# A nanobody against cell division protein ZapA

The target was ZapA from the Bacteroidota/Chlorobiota group: MQTITVQIHGSEYKLRGDDTTRIQEAAGIINEQMRFISSKAPTQPPATIAVLAALNTAELLIGEQERSRTELQDCARRLDGMAASIHELLEME

The starting nanobody, numbered sequentially along its chain: EVQLVESGGGLVQAGGSLRLSCVASGITSGLGWMAWYRQPPGNERDWVATILKGVLAYADSVKGRFTVSRDNAKNTLYLQMNSLEPEDTATYYCWDRGRDIWGQGTLVTVSS

Predicted starting complex, target first:
Amino acid sequence: MQTITVQIHGSEYKLRGDDTTRIQEAAGIINEQMRFISSKAPTQPPATIAVLAALNTAELLIGEQERSRTELQDCARRLDGMAASIHELLEME
Amino acid sequence: EVQLVESGGGLVQAGGSLRLSCVASGITSGLGWMAWYRQPPGNERDWVATILKGVLAYADSVKGRFTVSRDNAKNTLYLQMNSLEPEDTATYYCWDRGRDIWGQGTLVTVSS
């Protein structure tokens, strides 16, 4: 368990975790999301900007999960094709 | 099945530039959540940059000098590295976070 300091939207946070490099990446993503939201809605309080950034990040995650699901369906179809090809080979022998 | 192959590494003098490529093969849904990491000699892997749809995030140590981009038609992720410093010497890895697949890495050596 390690402690790492990250900067998020101008504030410093001390976080504990096993994968400090992953924590740095997560902080980078949230930082950029807050920067983006802040540029679009500069009058919003920091807490509101944080919630909107979290919501946007969650929406991106949901989209990535959907993309992965579609790829698994394609993989299943390809495996069916491979099984058919193996079956044909075995019948030749 | 899915493979990532990095290229573009080499020896470069401080202040120079390099462009790294990461070519993904065996994918049908395109590049998704991708990242660049690097491992300096004798040290642990460090995060460099991430691209997730329109989100581009960079580690503080490379911000302003490195740019990540992608070419969806070629399923290729790029890392443009400018103003290189000796501290940038490392093996650079491409990571497909959604599939949890790493490339084998490309070595970048920055000399003084």

All structures and binding effects here are model predictions, not experimental findings.

## Trial 1: I27->H, T28->N, A57->V

Together, I27->H, T28->N and A57->V were predicted to impair binding. In CDR1, I27 and T28 had only grazed target E71, while A57 in CDR2 lay against target G28 and I29. The variant could not be placed reliably, leaving the cause open, and the starting design remained the running best.

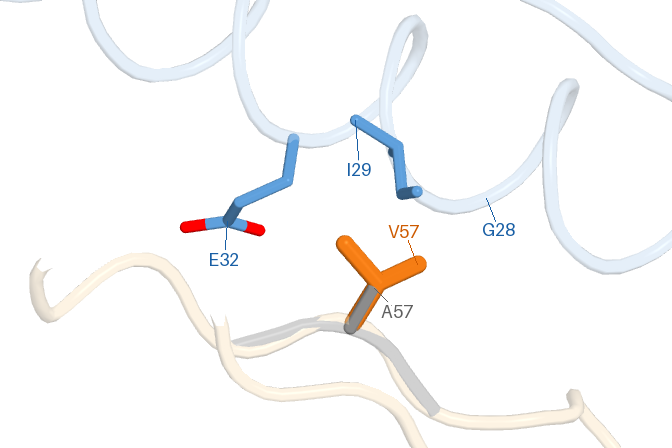
A57->V overlaid on the earlier pose near target G28, I29 and E32, with the old side chain gray, the new one orange and target residues blue. These views use one predicted model apiece and draw its polar contacts as dashes; the discussion ignores those that don't recur across predictions.

## Trial 2: W33->R, A57->I

With W33->R and A57->I, predicted binding was weaker. The binder's W33, in CDR1, had rested against target I29 and E64. Arginine may have been a poor substitute for that broad ring, or isoleucine too bulky beside target G28, but no dependable structure emerged to tell us.

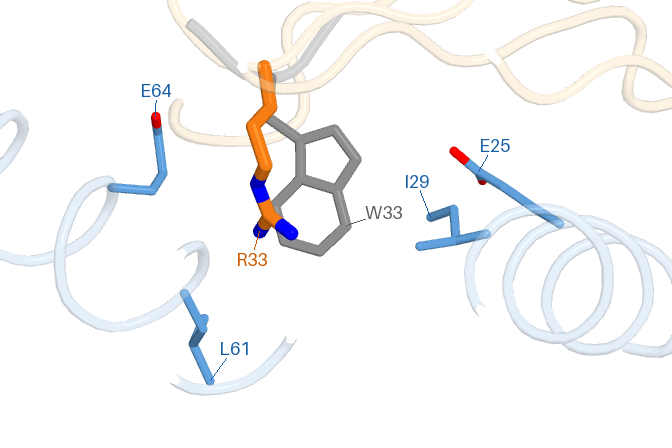
W33->R overlaid on the earlier pose near target I29, L61 and E64.

## Trial 3: L52->Y, K53->D, V55->H

The CDR2 mutations L52->Y, K53->D and V55->H were predicted to improve binding, and became part of the running best. Leucine 52 had leaned on target L60. Tyrosine kept that contact, reached target I29 and Q33, and hydrogen-bonded to the Q33 side chain and I29 backbone.

Valine 55 had simply touched target E32, whereas histidine hydrogen-bonded to it and met target F36. D53 sat against target L60, as lysine had. Rings with polar groups plausibly suited this mixed surface, though no mutation was tested alone.

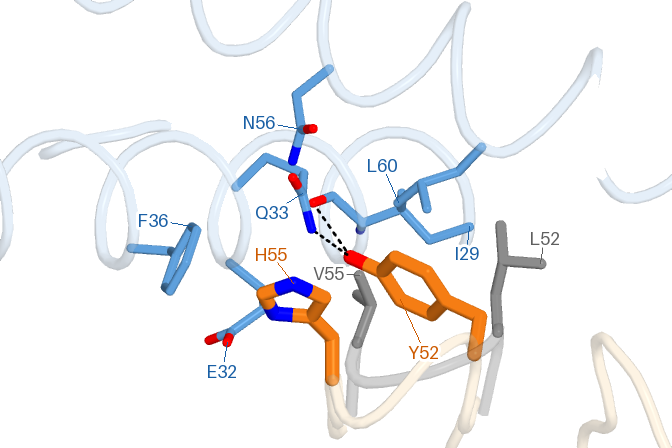
L52->Y and V55->H with target I29, E32, Q33, F36 and L60.

## Trial 4: L31->W, G32->K, A35->N

Predicted binding was far weaker after L31->W, G32->K and A35->N. The original CDR1 residues had made only glancing contacts: L31 with target R67, G32 with target E64 and R67, and A35 with target E25. Larger side chains may have disturbed the loop, but the variant's position was uncertain.

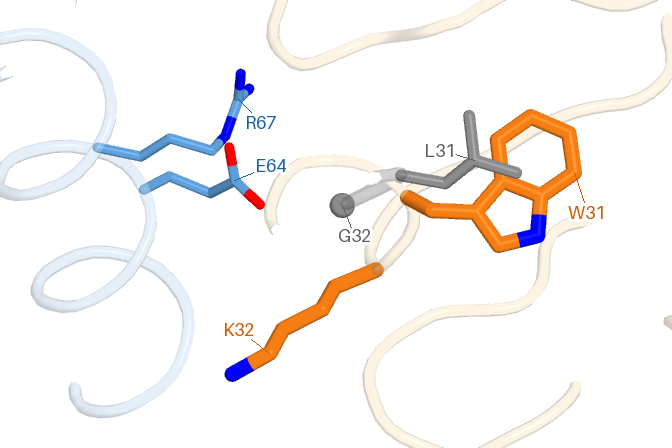
G32->K and L31->W with target E64 and R67.

## Trial 5: W33->F, H55->V, L56->T

W33->F, H55->V and L56->T were predicted to impair binding greatly. The binder's W33 had lain against target L60 and E64, and its L56 had brushed target E32. Valine could not reproduce H55's side-chain hydrogen bond to target E32, a possible cost that we cannot confirm without a trustworthy structure.

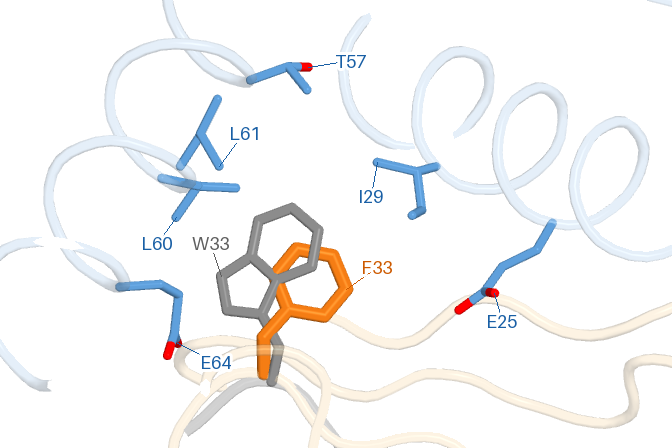
W33->F with target I29, L60 and E64.

## Trial 6: T28->N, S29->Y, A57->T

For T28->N, S29->Y and A57->T, predicted binding was much weaker. The binder's T28 and S29 had hydrogen-bonded to target E71, S29's backbone had also held target R67, and A57 had touched target G28. The new complex was too uncertain to interpret, although T28->N had now appeared in two unfavorable combinations.

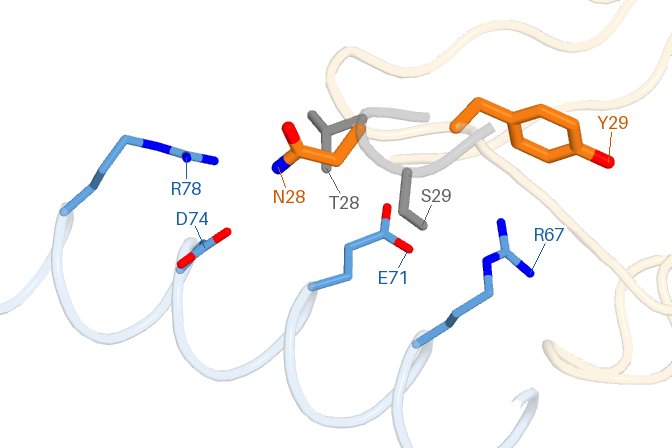
S29->Y and T28->N overlaid on the earlier pose near target R67, E71 and D74.

## Trial 7: I27->L, L31->I, G98->L

I27->L, L31->I and G98->L were predicted to impair binding severely. I27 and L31 had scarcely reached target E71 and R67, respectively, and G98 in CDR3 had skimmed target E64 and S68. Leucine might have crowded that spot or restricted the loop, but no reliable arrangement was found.

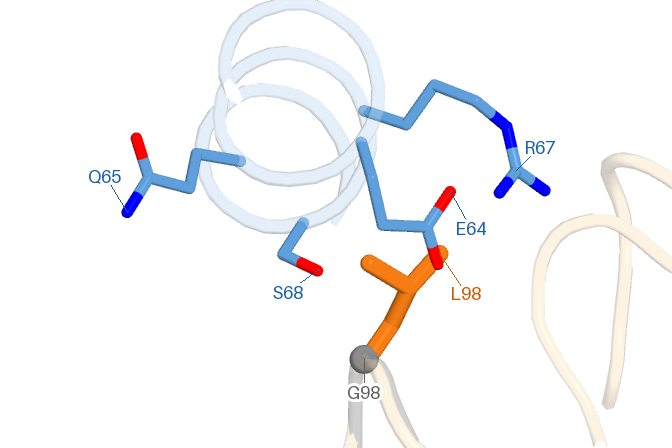
G98->L overlaid on the earlier pose near target E64, R67 and S68.

## Trial 8: G32->R, A57->T

Predicted binding was stronger with G32->R and A57->T, and both joined the running best. Where alanine had only touched target G28, threonine hydrogen-bonded to its backbone and also met target I29. That hydroxyl offered something the earlier valine and isoleucine could not, and threonine itself now seemed an unlikely cause of the loss in trial 6.

Unlike glycine, the binder's R32 formed a salt bridge with target E64, but it also lay against the like-charged target R67. Binder residues 28 to 30 lost their backbone hydrogen bonds to the target, so the gain came with a trade.

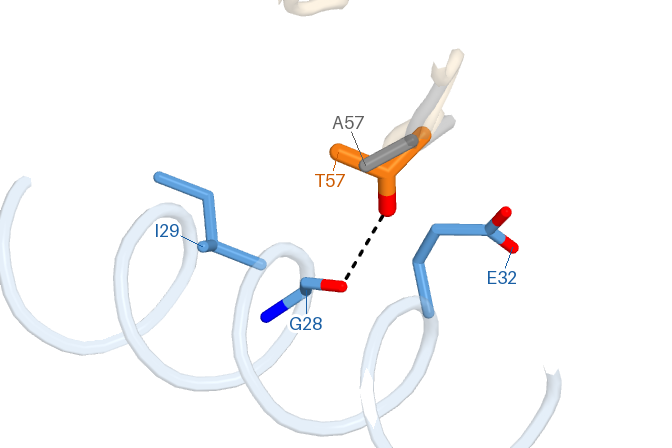
A57->T with target G28, I29 and E32.

## Trial 9: I27->A, A35->P, T57->S

I27->A, A35->P and T57->S left predicted binding far weaker. Serine 57 kept the hydrogen bond to target G28 but, lacking threonine's methyl, lost target I29. Alanine 27 gave up a faint contact with target E71, and proline 35 still only grazed target E25. These small changes hardly explained so large a drop; proline may have strained the nanobody's fold.

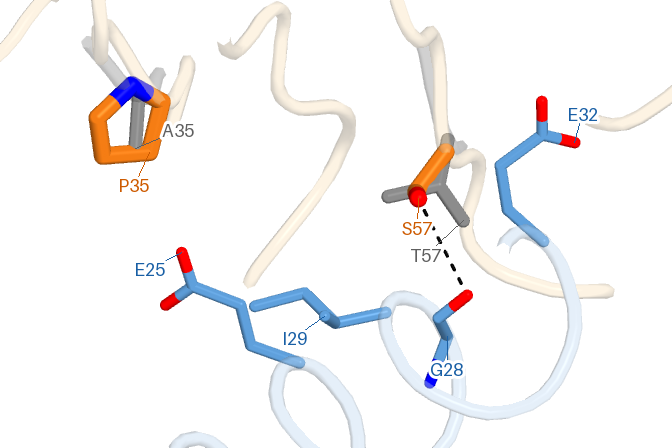
T57->S and A35->P with target E25, G28 and I29.

## Trial 10: W33->F, D53->G, R97->H

The combination of W33->F, D53->G and R97->H was predicted to impair binding heavily. W33 and D53 had both touched target L60, and R97 in CDR3 had formed a salt bridge with target E25. Shorter and mostly uncharged, histidine would be unlikely to keep that bridge, though the model gave no firm structure to check.

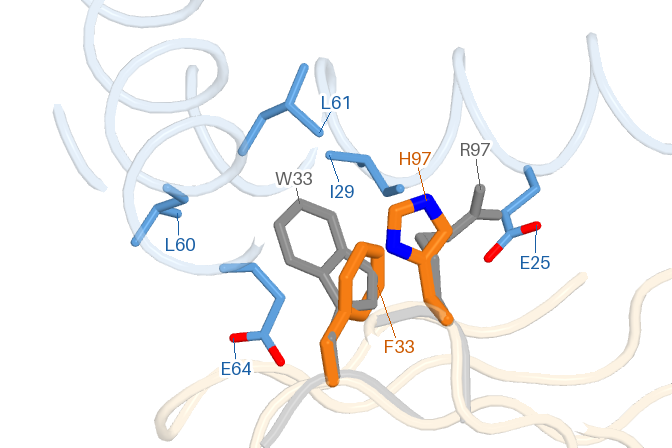
W33->F and R97->H overlaid on the earlier pose near target E25, L60 and E64.

## Trial 11: S29->K, R32->G, R97->K

S29->K, R32->G and R97->K were predicted to improve binding, and this variant became the running best. Serine 29 had by then only brushed target E71. Lysine lay along target T70 and E71, formed a salt bridge with target D74, and hydrogen-bonded through its backbone to target R67 and E71.

Restoring glycine 32 gave up the bridge to target E64 but removed the like charge beside target R67. Backbone hydrogen bonds returned at binder T28 and G30, and another appeared at W33, while K97 preserved the bridge to target E25. CDR1 seemed better seated, though the credit could not be divided.

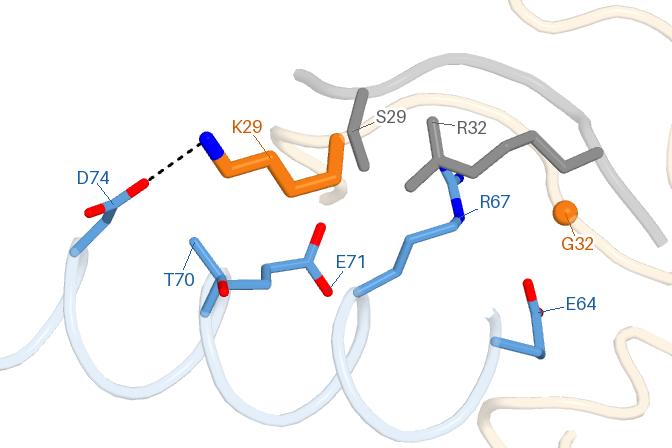
S29->K and R32->G with target E64, R67, T70, E71 and D74.

## Trial 12: W33->F, T50->K, T57->S

With W33->F, T50->K and T57->S, predicted binding was much weaker. The binder's T50, in CDR2, had nestled against target E25 and hydrogen-bonded to it. Lysine offered a complementary charge but may have been too long. Smaller residues at binder positions 33 and 57 also put contacts with target L60 and I29 at risk, and no convincing complex emerged.

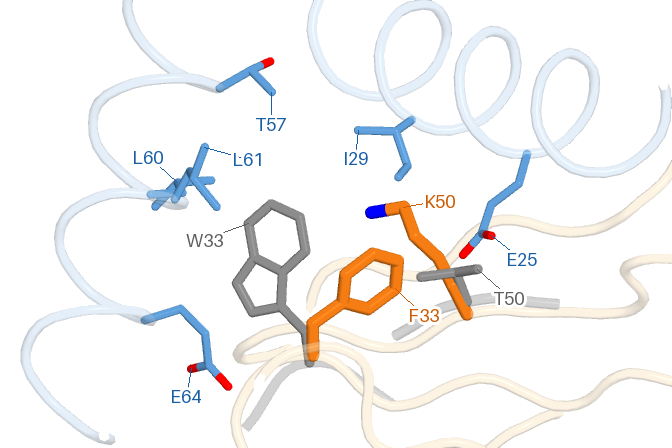
W33->F and T50->K overlaid on the earlier pose near target E25, L60 and E64.

## Trial 13: G32->L, T50->V, Y52->N

G32->L, T50->V and Y52->N were predicted to impair binding sharply. Valine lacked the hydroxyl that T50 had offered target E25, asparagine lacked the ring with which Y52 spanned target I29, Q33 and L60, and leucine added bulk near target E64 and R67. Any of these could have mattered, since the variant's placement was unresolved.

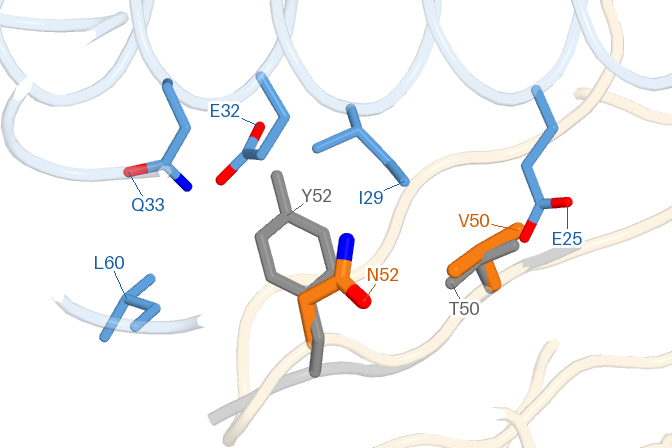
Y52->N and T50->V overlaid on the earlier pose near target E25, I29, Q33 and L60.

## Trial 14: W33->F, Y52->L

Predicted binding was essentially unchanged by W33->F and Y52->L, so the running best stood. Leucine 52 kept target L60 but lost tyrosine's hydrogen bonds and its contacts with target I29 and Q33. Phenylalanine 33 exchanged target L60 for I29 and still touched E64, without the backbone hydrogen bond.

Binder T50 also reached target I29, and like-charge encounters at binder D96 and R99 disappeared, perhaps compensating. Phenylalanine was thus tolerated here, which cautions against blaming it alone for earlier losses.

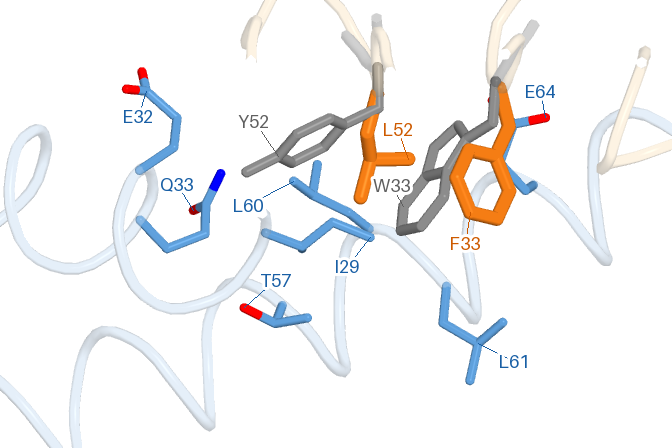
Y52->L and W33->F with target I29, Q33, L60 and E64.

## Trial 15: Y52->L, D53->N

Y52->L with D53->N was predicted to impair binding. Leucine again held only target L60, which asparagine touched just as aspartate had. The binder's W33 lost target L60 and its backbone hydrogen bond to target E64. Given the previous trial, the effect of leucine apparently depended on its neighbors.

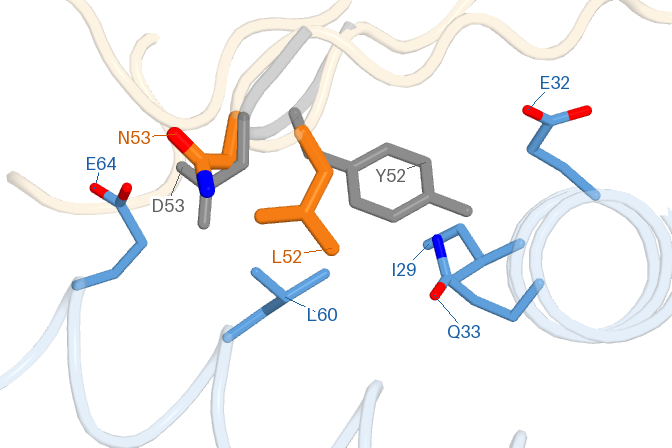
Y52->L and D53->N with target I29, Q33 and L60.

## Trial 16: Y52->W, D53->N

Predicted binding was weaker with Y52->W and D53->N. Tryptophan touched target I29, L60 and L61 and hydrogen-bonded to target E64, but gave up tyrosine's bonds to target I29 and Q33. The binder's W33 again lost target L60. D53->N, shared with the previous trial, may have contributed, although its own contact was unchanged.

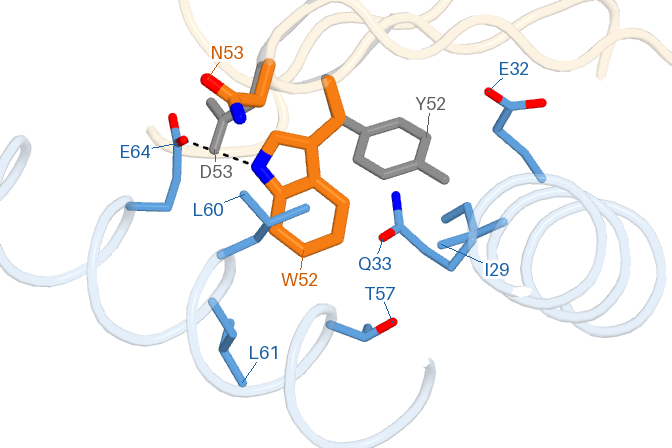
Y52->W and D53->N with target I29, Q33, L60, L61 and E64.

## The final design and what ZapA wants

The best design overall came from trial 11: EVQLVESGGGLVQAGGSLRLSCVASGITKGLGWMAWYRQPPGNERDWVATIYDGHLTYADSVKGRFTVSRDNAKNTLYLQMNSLEPEDTATYYCWDKGRDIWGQGTLVTVSS

It carried S29->K, L52->Y, K53->D, V55->H, A57->T and R97->K. Its predicted binding was far stronger than that of the starting design, with moderate confidence in the interface.

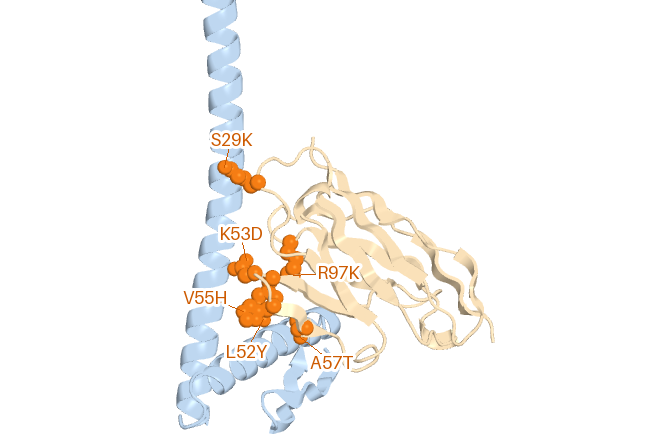
The final complex, with the target pale blue, the binder pale orange and side chains differing from the start as orange spheres.

The predictions favored a binder that answered the acidic residues on ZapA's helices. Target E25 took hydrogen bonds from binder Y37 and T50 and a salt bridge from lysine or arginine at 97, with framework W47 alongside. Target E71 and D74 paired with binder R99 and K29, respectively, while the CDR1 backbone held target R67 and E71.

Around target I29, E32, Q33, F36 and L60, the predictions favored rings: tryptophan or possibly phenylalanine at binder position 33, tyrosine at 52 and histidine at 55, the latter two adding hydrogen bonds. They also favored aspartate at 53, for unclear reasons, and threonine at 57, small and polar enough for the backbone of target G28 yet able to reach I29.

They disfavored combinations that enlarged binder A35 or G98, replaced T28 or T50, put a larger hydrophobic residue at 57, or removed the positive charge at 97. Glycine at 32 appeared to suit the CDR1 backbone contacts, although arginine was workable. Because every trial combined mutations, these remain inferred preferences.